The target is a phage ABA sandwich domain-containing protein from Pseudomonadota.

Target sequence: MTTDRELLELAAKAAGIEINYARQRERDESVYQGIGLWTNTQTTWNPLTDDGDALRLAVTMNADITIGKSVKVVLFSPILKEEDSICGKWVVQGRNDASAVRECIVRAAASIGEDMP

Starting nanobody, numbered sequentially along the chain: QVQLVESGGGLVQAGGSLRLSCAASGYTDSINFMGWYRQAPGKERELVAGIYIILGGTYYADSVKGRFTISRDNAKNTVYLQMNSLKPEDTAVYYCAAFSATEDKKLYWGQGTQVTVSS

This is the structural model for those sequences.
Amino acid sequence: MTTDRELLELAAKAAGIEINYARQRERDESVYQGIGLWTNTQTTWNPLTDDGDALRLAVTMNADITIGKSVKVVLFSPILKEEDSICGKWVVQGRNDASAVRECIVRAAASIGEDMP
Amino acid sequence: QVQLVESGGGLVQAGGSLRLSCAASGYTDSINFMGWYRQAPGKERELVAGIYIILGGTYYADSVKGRFTISRDNAKNTVYLQMNSLKPEDTAVYYCAAFSATEDKKLYWGQGTQVTVSS
């Protein structure tokens, strides 16, 4: 099963976001159980739970977002073979609240990150 | 329309350095990624390095990590590729590319600049 931490890491990879691994390790070795990624010493990044982080990820990845009874997200990655973009896609079935939209954006981005070398 | 003008290519000995520049002009408001691709004779074009404009993230191909650095002049629509510790395998035509987030959602390409690394 892919954890939220792993999804965030793959999505960050897709968007070129640099992780502060020293700060991540410091938290992982403590009793604190936060799940966002440290991208500097002061803040975390978590588009699964933060609307702003999710929106900026979607904009960065050129998202087409369809919200009906389900959520569909299509992302366009500039990491390409010439005329084609790597196209991340995800559908969250039967949900359409903000958490469903955030999840859909993150999972679409993570699918691109999984295909990156 | 977006126009890309590359400069900085040339001939250099192995171990040497070059700095490529790419200036974007025209309708640049929708550009959200700029990068460098390369193509050696008989090979497919590959992405070498890129920069995501909005979040500032960067991408590097494994073959150039630690040797090449992409950067952007925030006051200008210009990206640079600093190429250090060059190897003969880096010999290729280097193309600047920009991704436009308009309804076209496509890459715009520069004319290319030749980089030749001699042993």

All structures here are computer models, and every binding outcome is a prediction drawn from them, not a measurement.

## Trial 1

With I54N/F99Y, is the binder predicted to hold the target more firmly? No, less firmly. In the starting design, I54 in CDR2 rests against target V59, and F99 in CDR3 against target N62 and P78. Both substitutions add polarity to these contacts, which may be the cost, but the variant cannot be placed reliably.

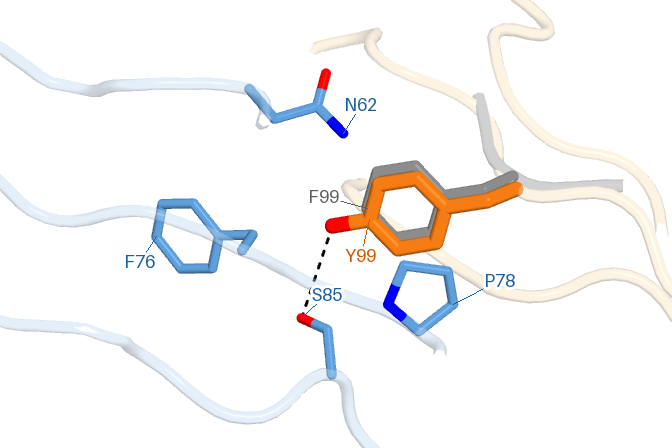
F99Y near target N62, F76 and P78, with the old side chain gray, the new one orange and target residues blue. Dashes in these pictures mark polar contacts in a single prediction; only those that persist from model to model count as bonds in the text.

## Trial 2

Would F33L/Y52R lose grip in the model? Yes, by a wide margin, leaving no dependable pose. F33 in CDR1 lies against target P78. Y52 in CDR2 covers target A15, T60, M61 and P78 and hydrogen-bonds to the A14 backbone. A charged arginine probably suits this largely nonpolar patch poorly.

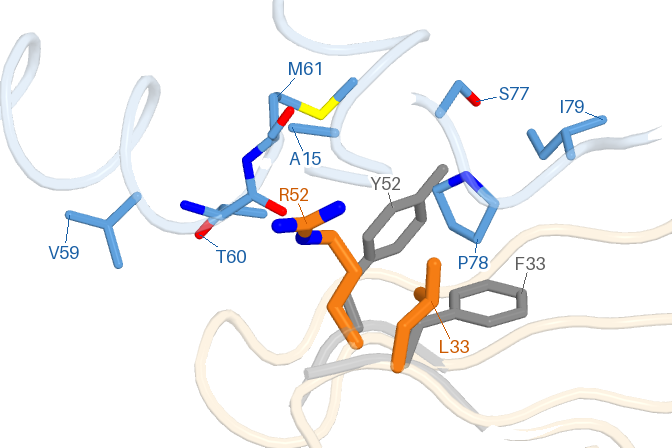
Y52R/F33L laid onto the earlier pose, near target A15, T60, M61 and P78.

## Trial 3

What does F33L/A101P do to predicted binding? It impairs it, and the pose becomes uncertain. Aromatic rings stack well on proline, so leucine may be a poorer partner for target P78. However, A101 only grazes target N62, and proline there could also distort CDR3.

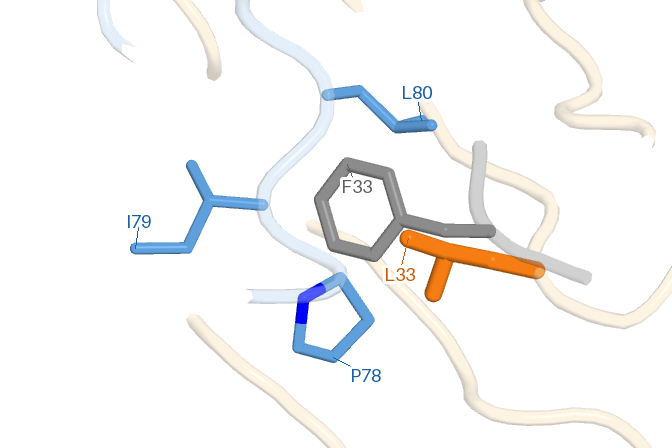
F33L beside target P78, I79 and L80.

## Trial 4

Suppose the binder carries F33Y/T58P/L107F: what happens? Binding is expected to weaken, with no clear pose. Binder F33 and, marginally, L107 touch target P78, while T58 shares a backbone hydrogen bond with target G16. Proline lacks a backbone NH and could upset that pairing, though its effect is not isolated.

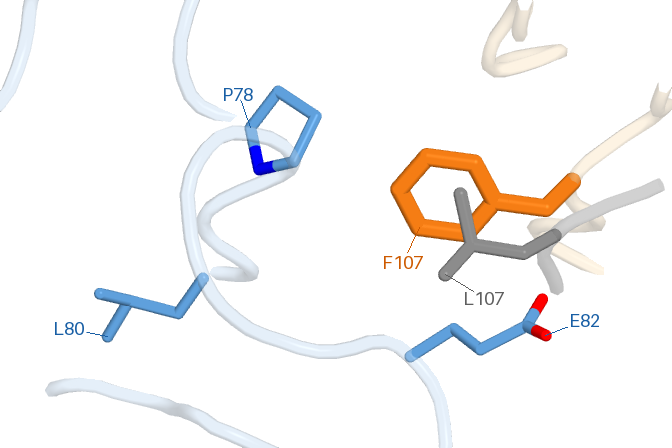
L107F near target P78, L80 and E82.

## Trial 5

Is L55I/K106R predicted to strengthen or weaken binding? To strengthen it, and this becomes the best design so far. In CDR2, I55 keeps leucine's contacts with target I17 and T60 but drops R56. Neither residue at binder position 106 touches the target steadily, while framework Y37 picks up target L80. These small shifts do not clearly explain the gain.

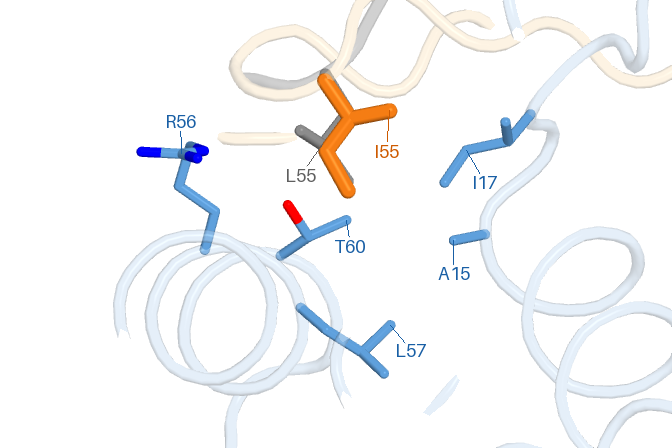
L55I among target A15, I17, R56 and T60.

## Trial 6

Does G57R/K105Y give a firmer hold in the model? No, a far weaker one, with no credible pose. G57 in CDR2 skims target A15, G16 and I17, where arginine may not fit. K105 in CDR3 forms a salt bridge with target D64, hydrogen-bonds to the N62 and A63 backbone and leans on F76. Tyrosine cannot supply that charge.

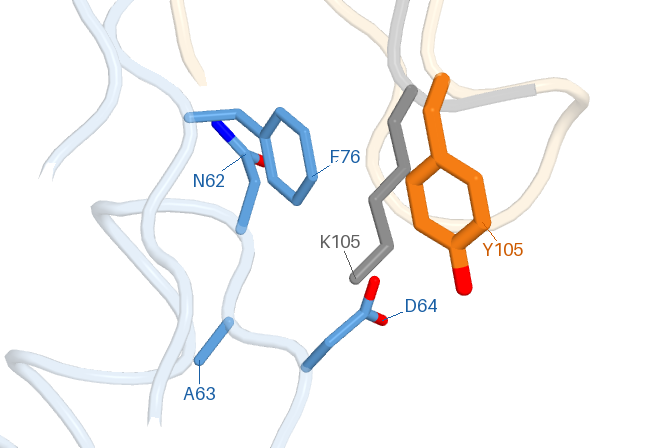
K105Y laid onto the earlier pose, near target N62, A63, D64 and F76.

## Trial 7

Would G57I/L107I loosen the predicted grip? Yes, greatly, and the binder finds no settled position. Binder L107, now against target P78 and L80, changes only in shape. The likelier cause is bulk at position 57, where glycine may allow a close approach or a tight turn.

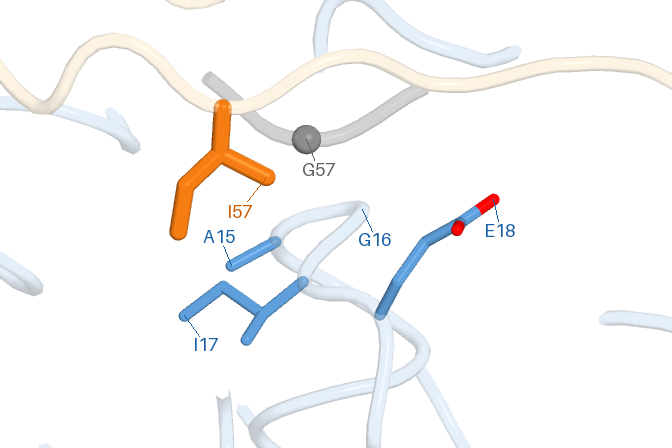
G57I beside target A15, G16, I17 and E18.

## Trial 8

How does Y52T/G57Q/L107V affect computed binding? It impairs it severely. The binder loses the ring covering target A15, G16, T60 and P78, adds bulk at position 57 and shortens the side chain against target L80. Without a trustworthy pose, these effects cannot be separated.

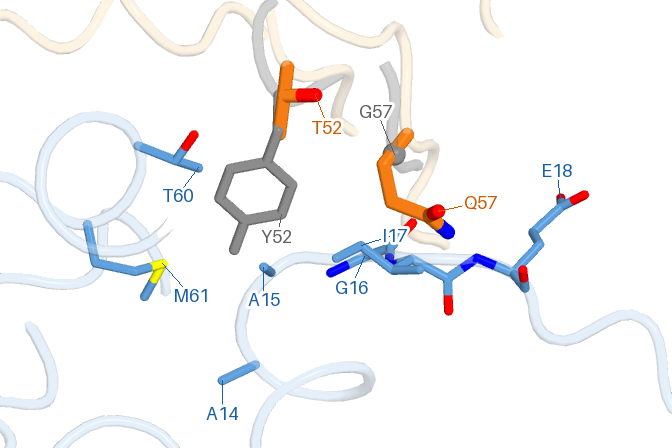
Y52T/G57Q laid onto the earlier pose, near target A15, G16, I17 and T60.

## Trial 9

What if I55T/T102S/K105Y is introduced? Predicted binding falls sharply, and no convincing pose emerges. Binder T102 has no lasting contact to lose. The others remove a hydrophobic partner for target I17 and T60 and the charge facing target D64, and either loss could matter.

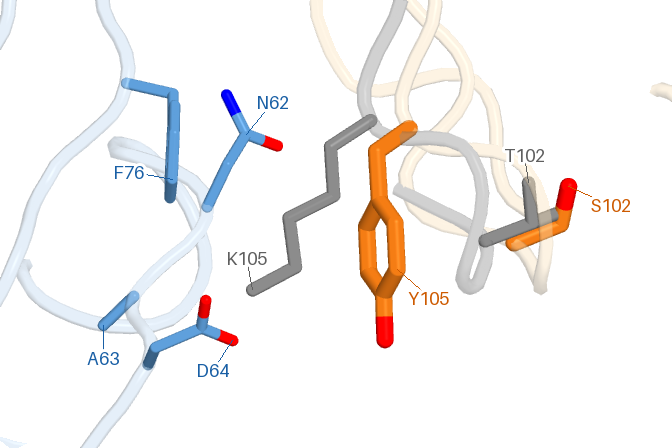
K105Y/T102S laid onto the earlier pose, near target N62, D64 and F76.

## Trial 10

Does I55T/T58N strengthen or weaken the modeled interaction? It weakens it. Binder T55 still touches target I17 and gains a hydrogen bond to the A15 backbone, but leaves T60. Binder N58 loses the backbone bond to target G16. Binder Y52 also parts from target T60, and N32 from the target's V59 backbone. One new bond apparently cannot offset these losses.

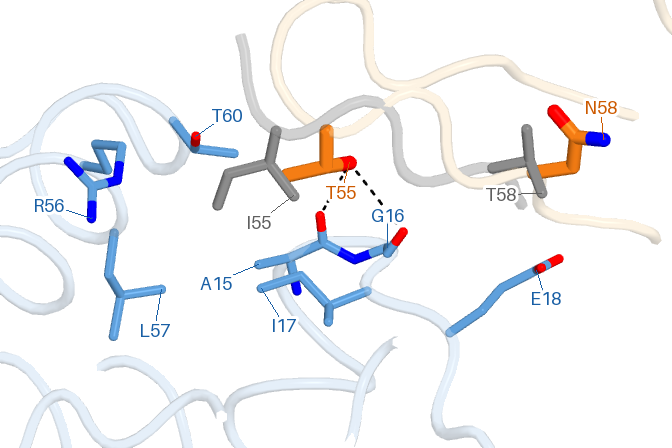
I55T/T58N near target A15, G16, I17 and T60.

## Trial 11

With N32P/I55V/Y59F, is a firmer hold expected? No, a looser one, in an uncertain position. In CDR1, proline cannot reproduce N32's hydrogen bonds to target N62 and the V59 backbone. Valine offers less surface to target I17 and T60, and binder Y59, against target M116, loses its hydroxyl. No single cause stands out.

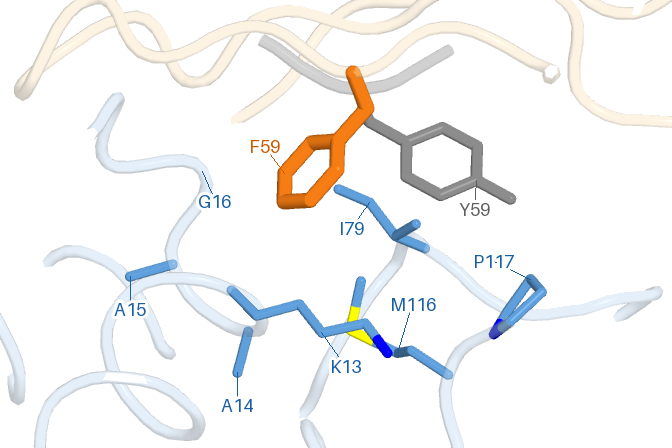
Y59F near target I79, M116 and P117.

## Trial 12

Would G57D/F99Y lose grip in the prediction? Yes, badly, with no reliable pose. The binder again adds a hydroxyl near target N62 and P78. Arginine, isoleucine, glutamine and aspartate at binder position 57 all accompany large losses, suggesting that any sizable side chain is unwelcome, although none is tried alone.

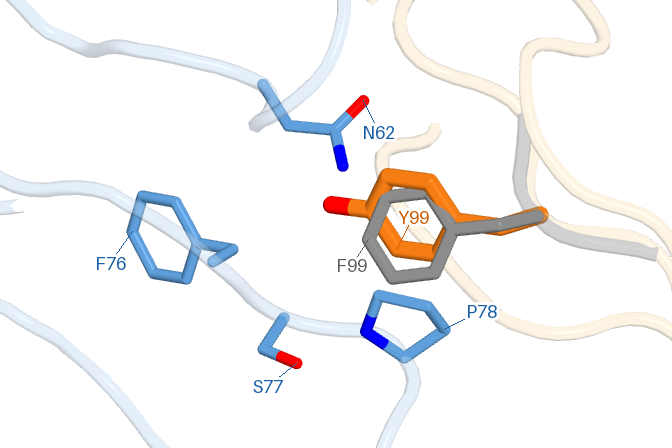
F99Y laid onto the earlier pose, near target N62, F76, S77 and P78.

## Trial 13

What does Y52F/F99W do to modeled binding? It enhances it, and both substitutions join the best design so far. Binder F52 keeps the contacts with target A15, G16, T60 and P78, so the lost hydrogen bond to A14 seems dispensable. Binder W99 retains target N62 and P78 and adds F76 and S77, while framework L47 reaches target P78. Broader aromatic coverage may explain the gain.

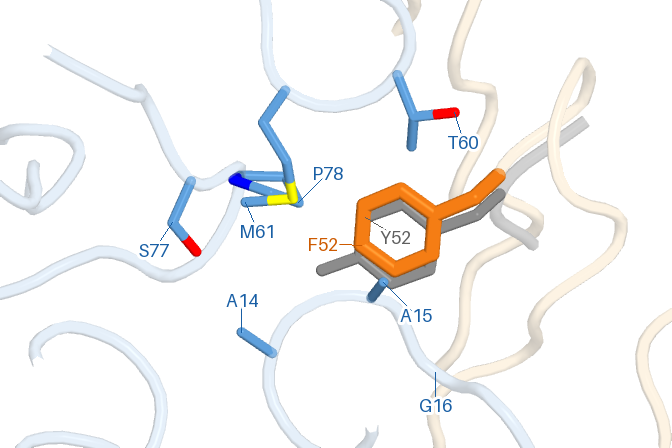
Y52F among target A14, A15, T60 and P78.

## Trial 14

Suppose F52N/Y59N/L107W goes in: what follows? Predicted binding drops steeply, and the pose is unresolved. Small polar residues replace the binder's rings against target A15, T60 and P78 and against I79 and M116, probably leaving these surfaces poorly covered. Tryptophan also adds bulk where binder L107 only brushes target L80 and S85.

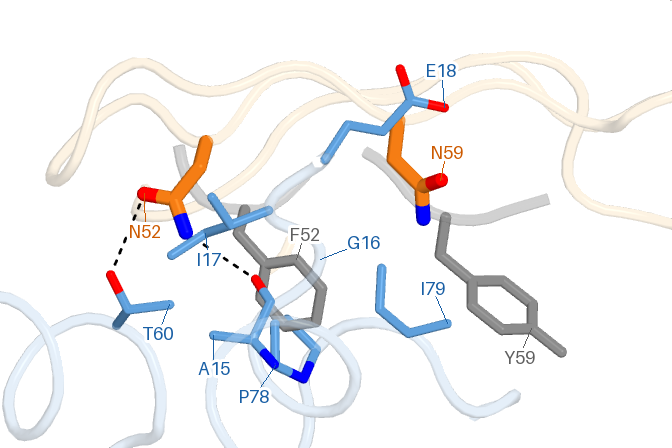
F52N/Y59N near target A15, T60, P78 and I79.

## Trial 15

Is K105Y/L107K predicted to strengthen or weaken binding? To weaken it. Binder Y105 keeps target F76 but loses the D64 salt bridge and the N62 backbone bond. Binder K107 gains a salt bridge with target E82, and F52 reaches target M61 and I79, but Y37 loses target L80 and its bond to the P78 backbone. The new charge pair seems unable to compensate.

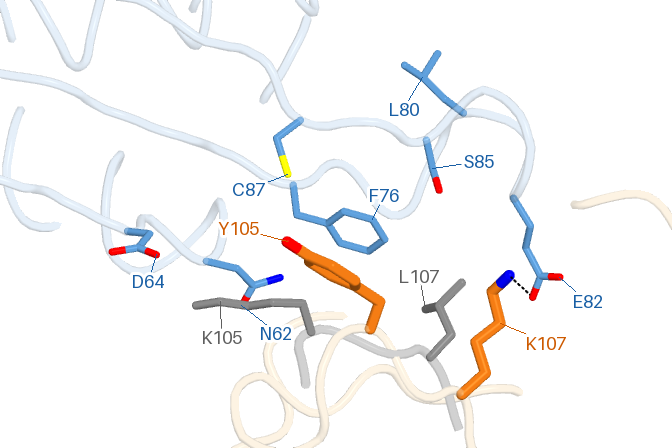
K105Y/L107K near target N62, D64, F76 and E82.

## Trial 16

Does F52H/I54Q hold on more firmly in the model? No, far less firmly, with no dependable placement. Histidine is a smaller, more polar ring for the patch around target A15 and T60, and glutamine replaces binder I54 against target R56 and V59. Both probably erode hydrophobic contact.

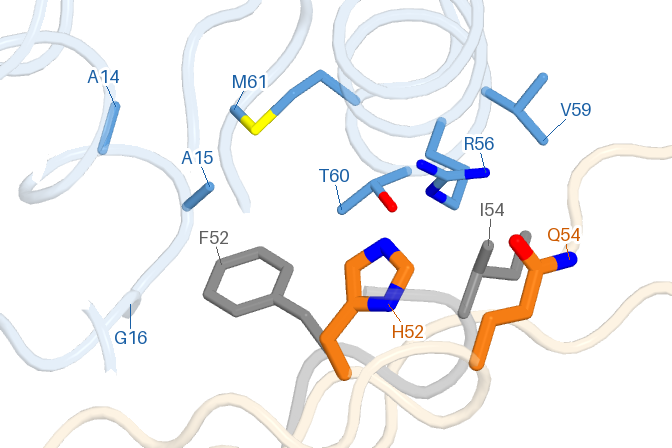
F52H/I54Q laid onto the earlier pose, near target A15, R56, V59 and T60.

## Trial 17

Would S100A/L107F loosen the computed grip? No, it stays about the same, and the pair is not kept. Binder position 100 grazes target N62 either way. Binder F107 meets target P78 and E83, and F52 and W99 gain contacts, but Y37 leaves target L80 and L47 leaves target P78. Gains and losses appear to cancel.

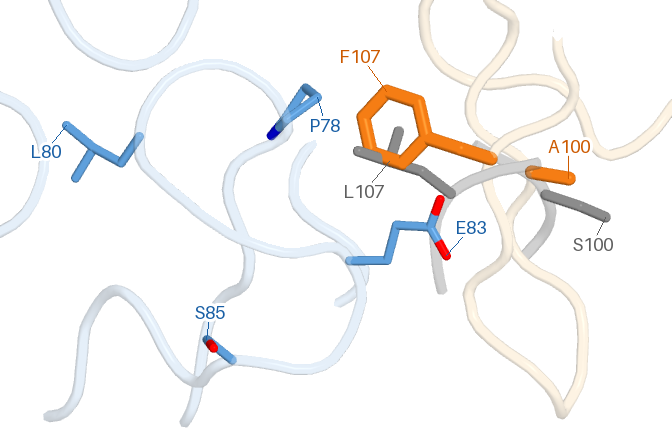
L107F/S100A near target P78, L80, E83 and S85.

## Trial 18

How does N32T/D104V/K105R affect predicted binding? It enhances it, and all three are kept. Binder R105 preserves lysine's contacts with target N62, D64 and F76 and adds a salt bridge and a backbone hydrogen bond with D84. Binder V104 just reaches target D84, removing a negative charge nearby, and framework R45 pairs with target E82. Binder T32 gives up asparagine's hydrogen bonds. Better charge matching plausibly outweighs that loss, though no substitution is isolated.

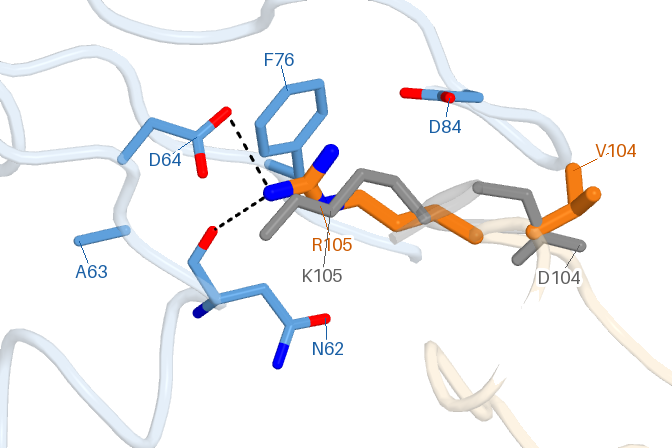
K105R/D104V near target N62, D64, F76 and D84.

## What the predictions favor

The best design carries N32T/Y52F/L55I/F99W/D104V/K105R/K106R. It is predicted to bind far better than the start, with moderate confidence in its modeled interface.

Final sequence: QVQLVESGGGLVQAGGSLRLSCAASGYTDSITFMGWYRQAPGKERELVAGIFIIIGGTYYADSVKGRFTISRDNAKNTVYLQMNSLKPEDTAVYYCAAWSATEVRRLYWGQGTQVTVSS

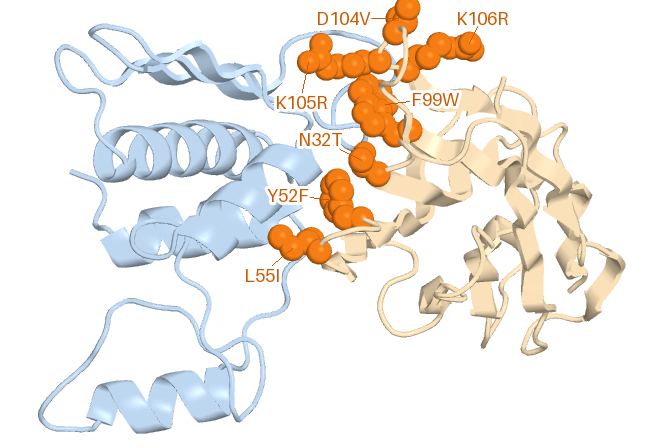
The final complex, with the target pale blue, the binder pale orange and side chains that differ from the start as orange spheres.

Because substitutions always come in groups, the preferences at single positions are inferences. The predictions favor aromatic cover around target P78 and I79, supplied by binder F33, F52, Y59 and W99, with F52 also spanning target A15, T60 and M61. They favor hydrophobic residues at binder positions 54 and 55 against target V59 and I17, glycine at 57, and intact backbone hydrogen bonds from binder T58 to target G16 and from binder Y37 to target P78.

The target's acidic D64, D84 and E82 appear to want positive partners, here binder R105 and R45. The predictions argue against added bulk at binder position 57, small or strongly polar residues at 52, added polarity at 54 and 55, and tyrosine at 99 or 105.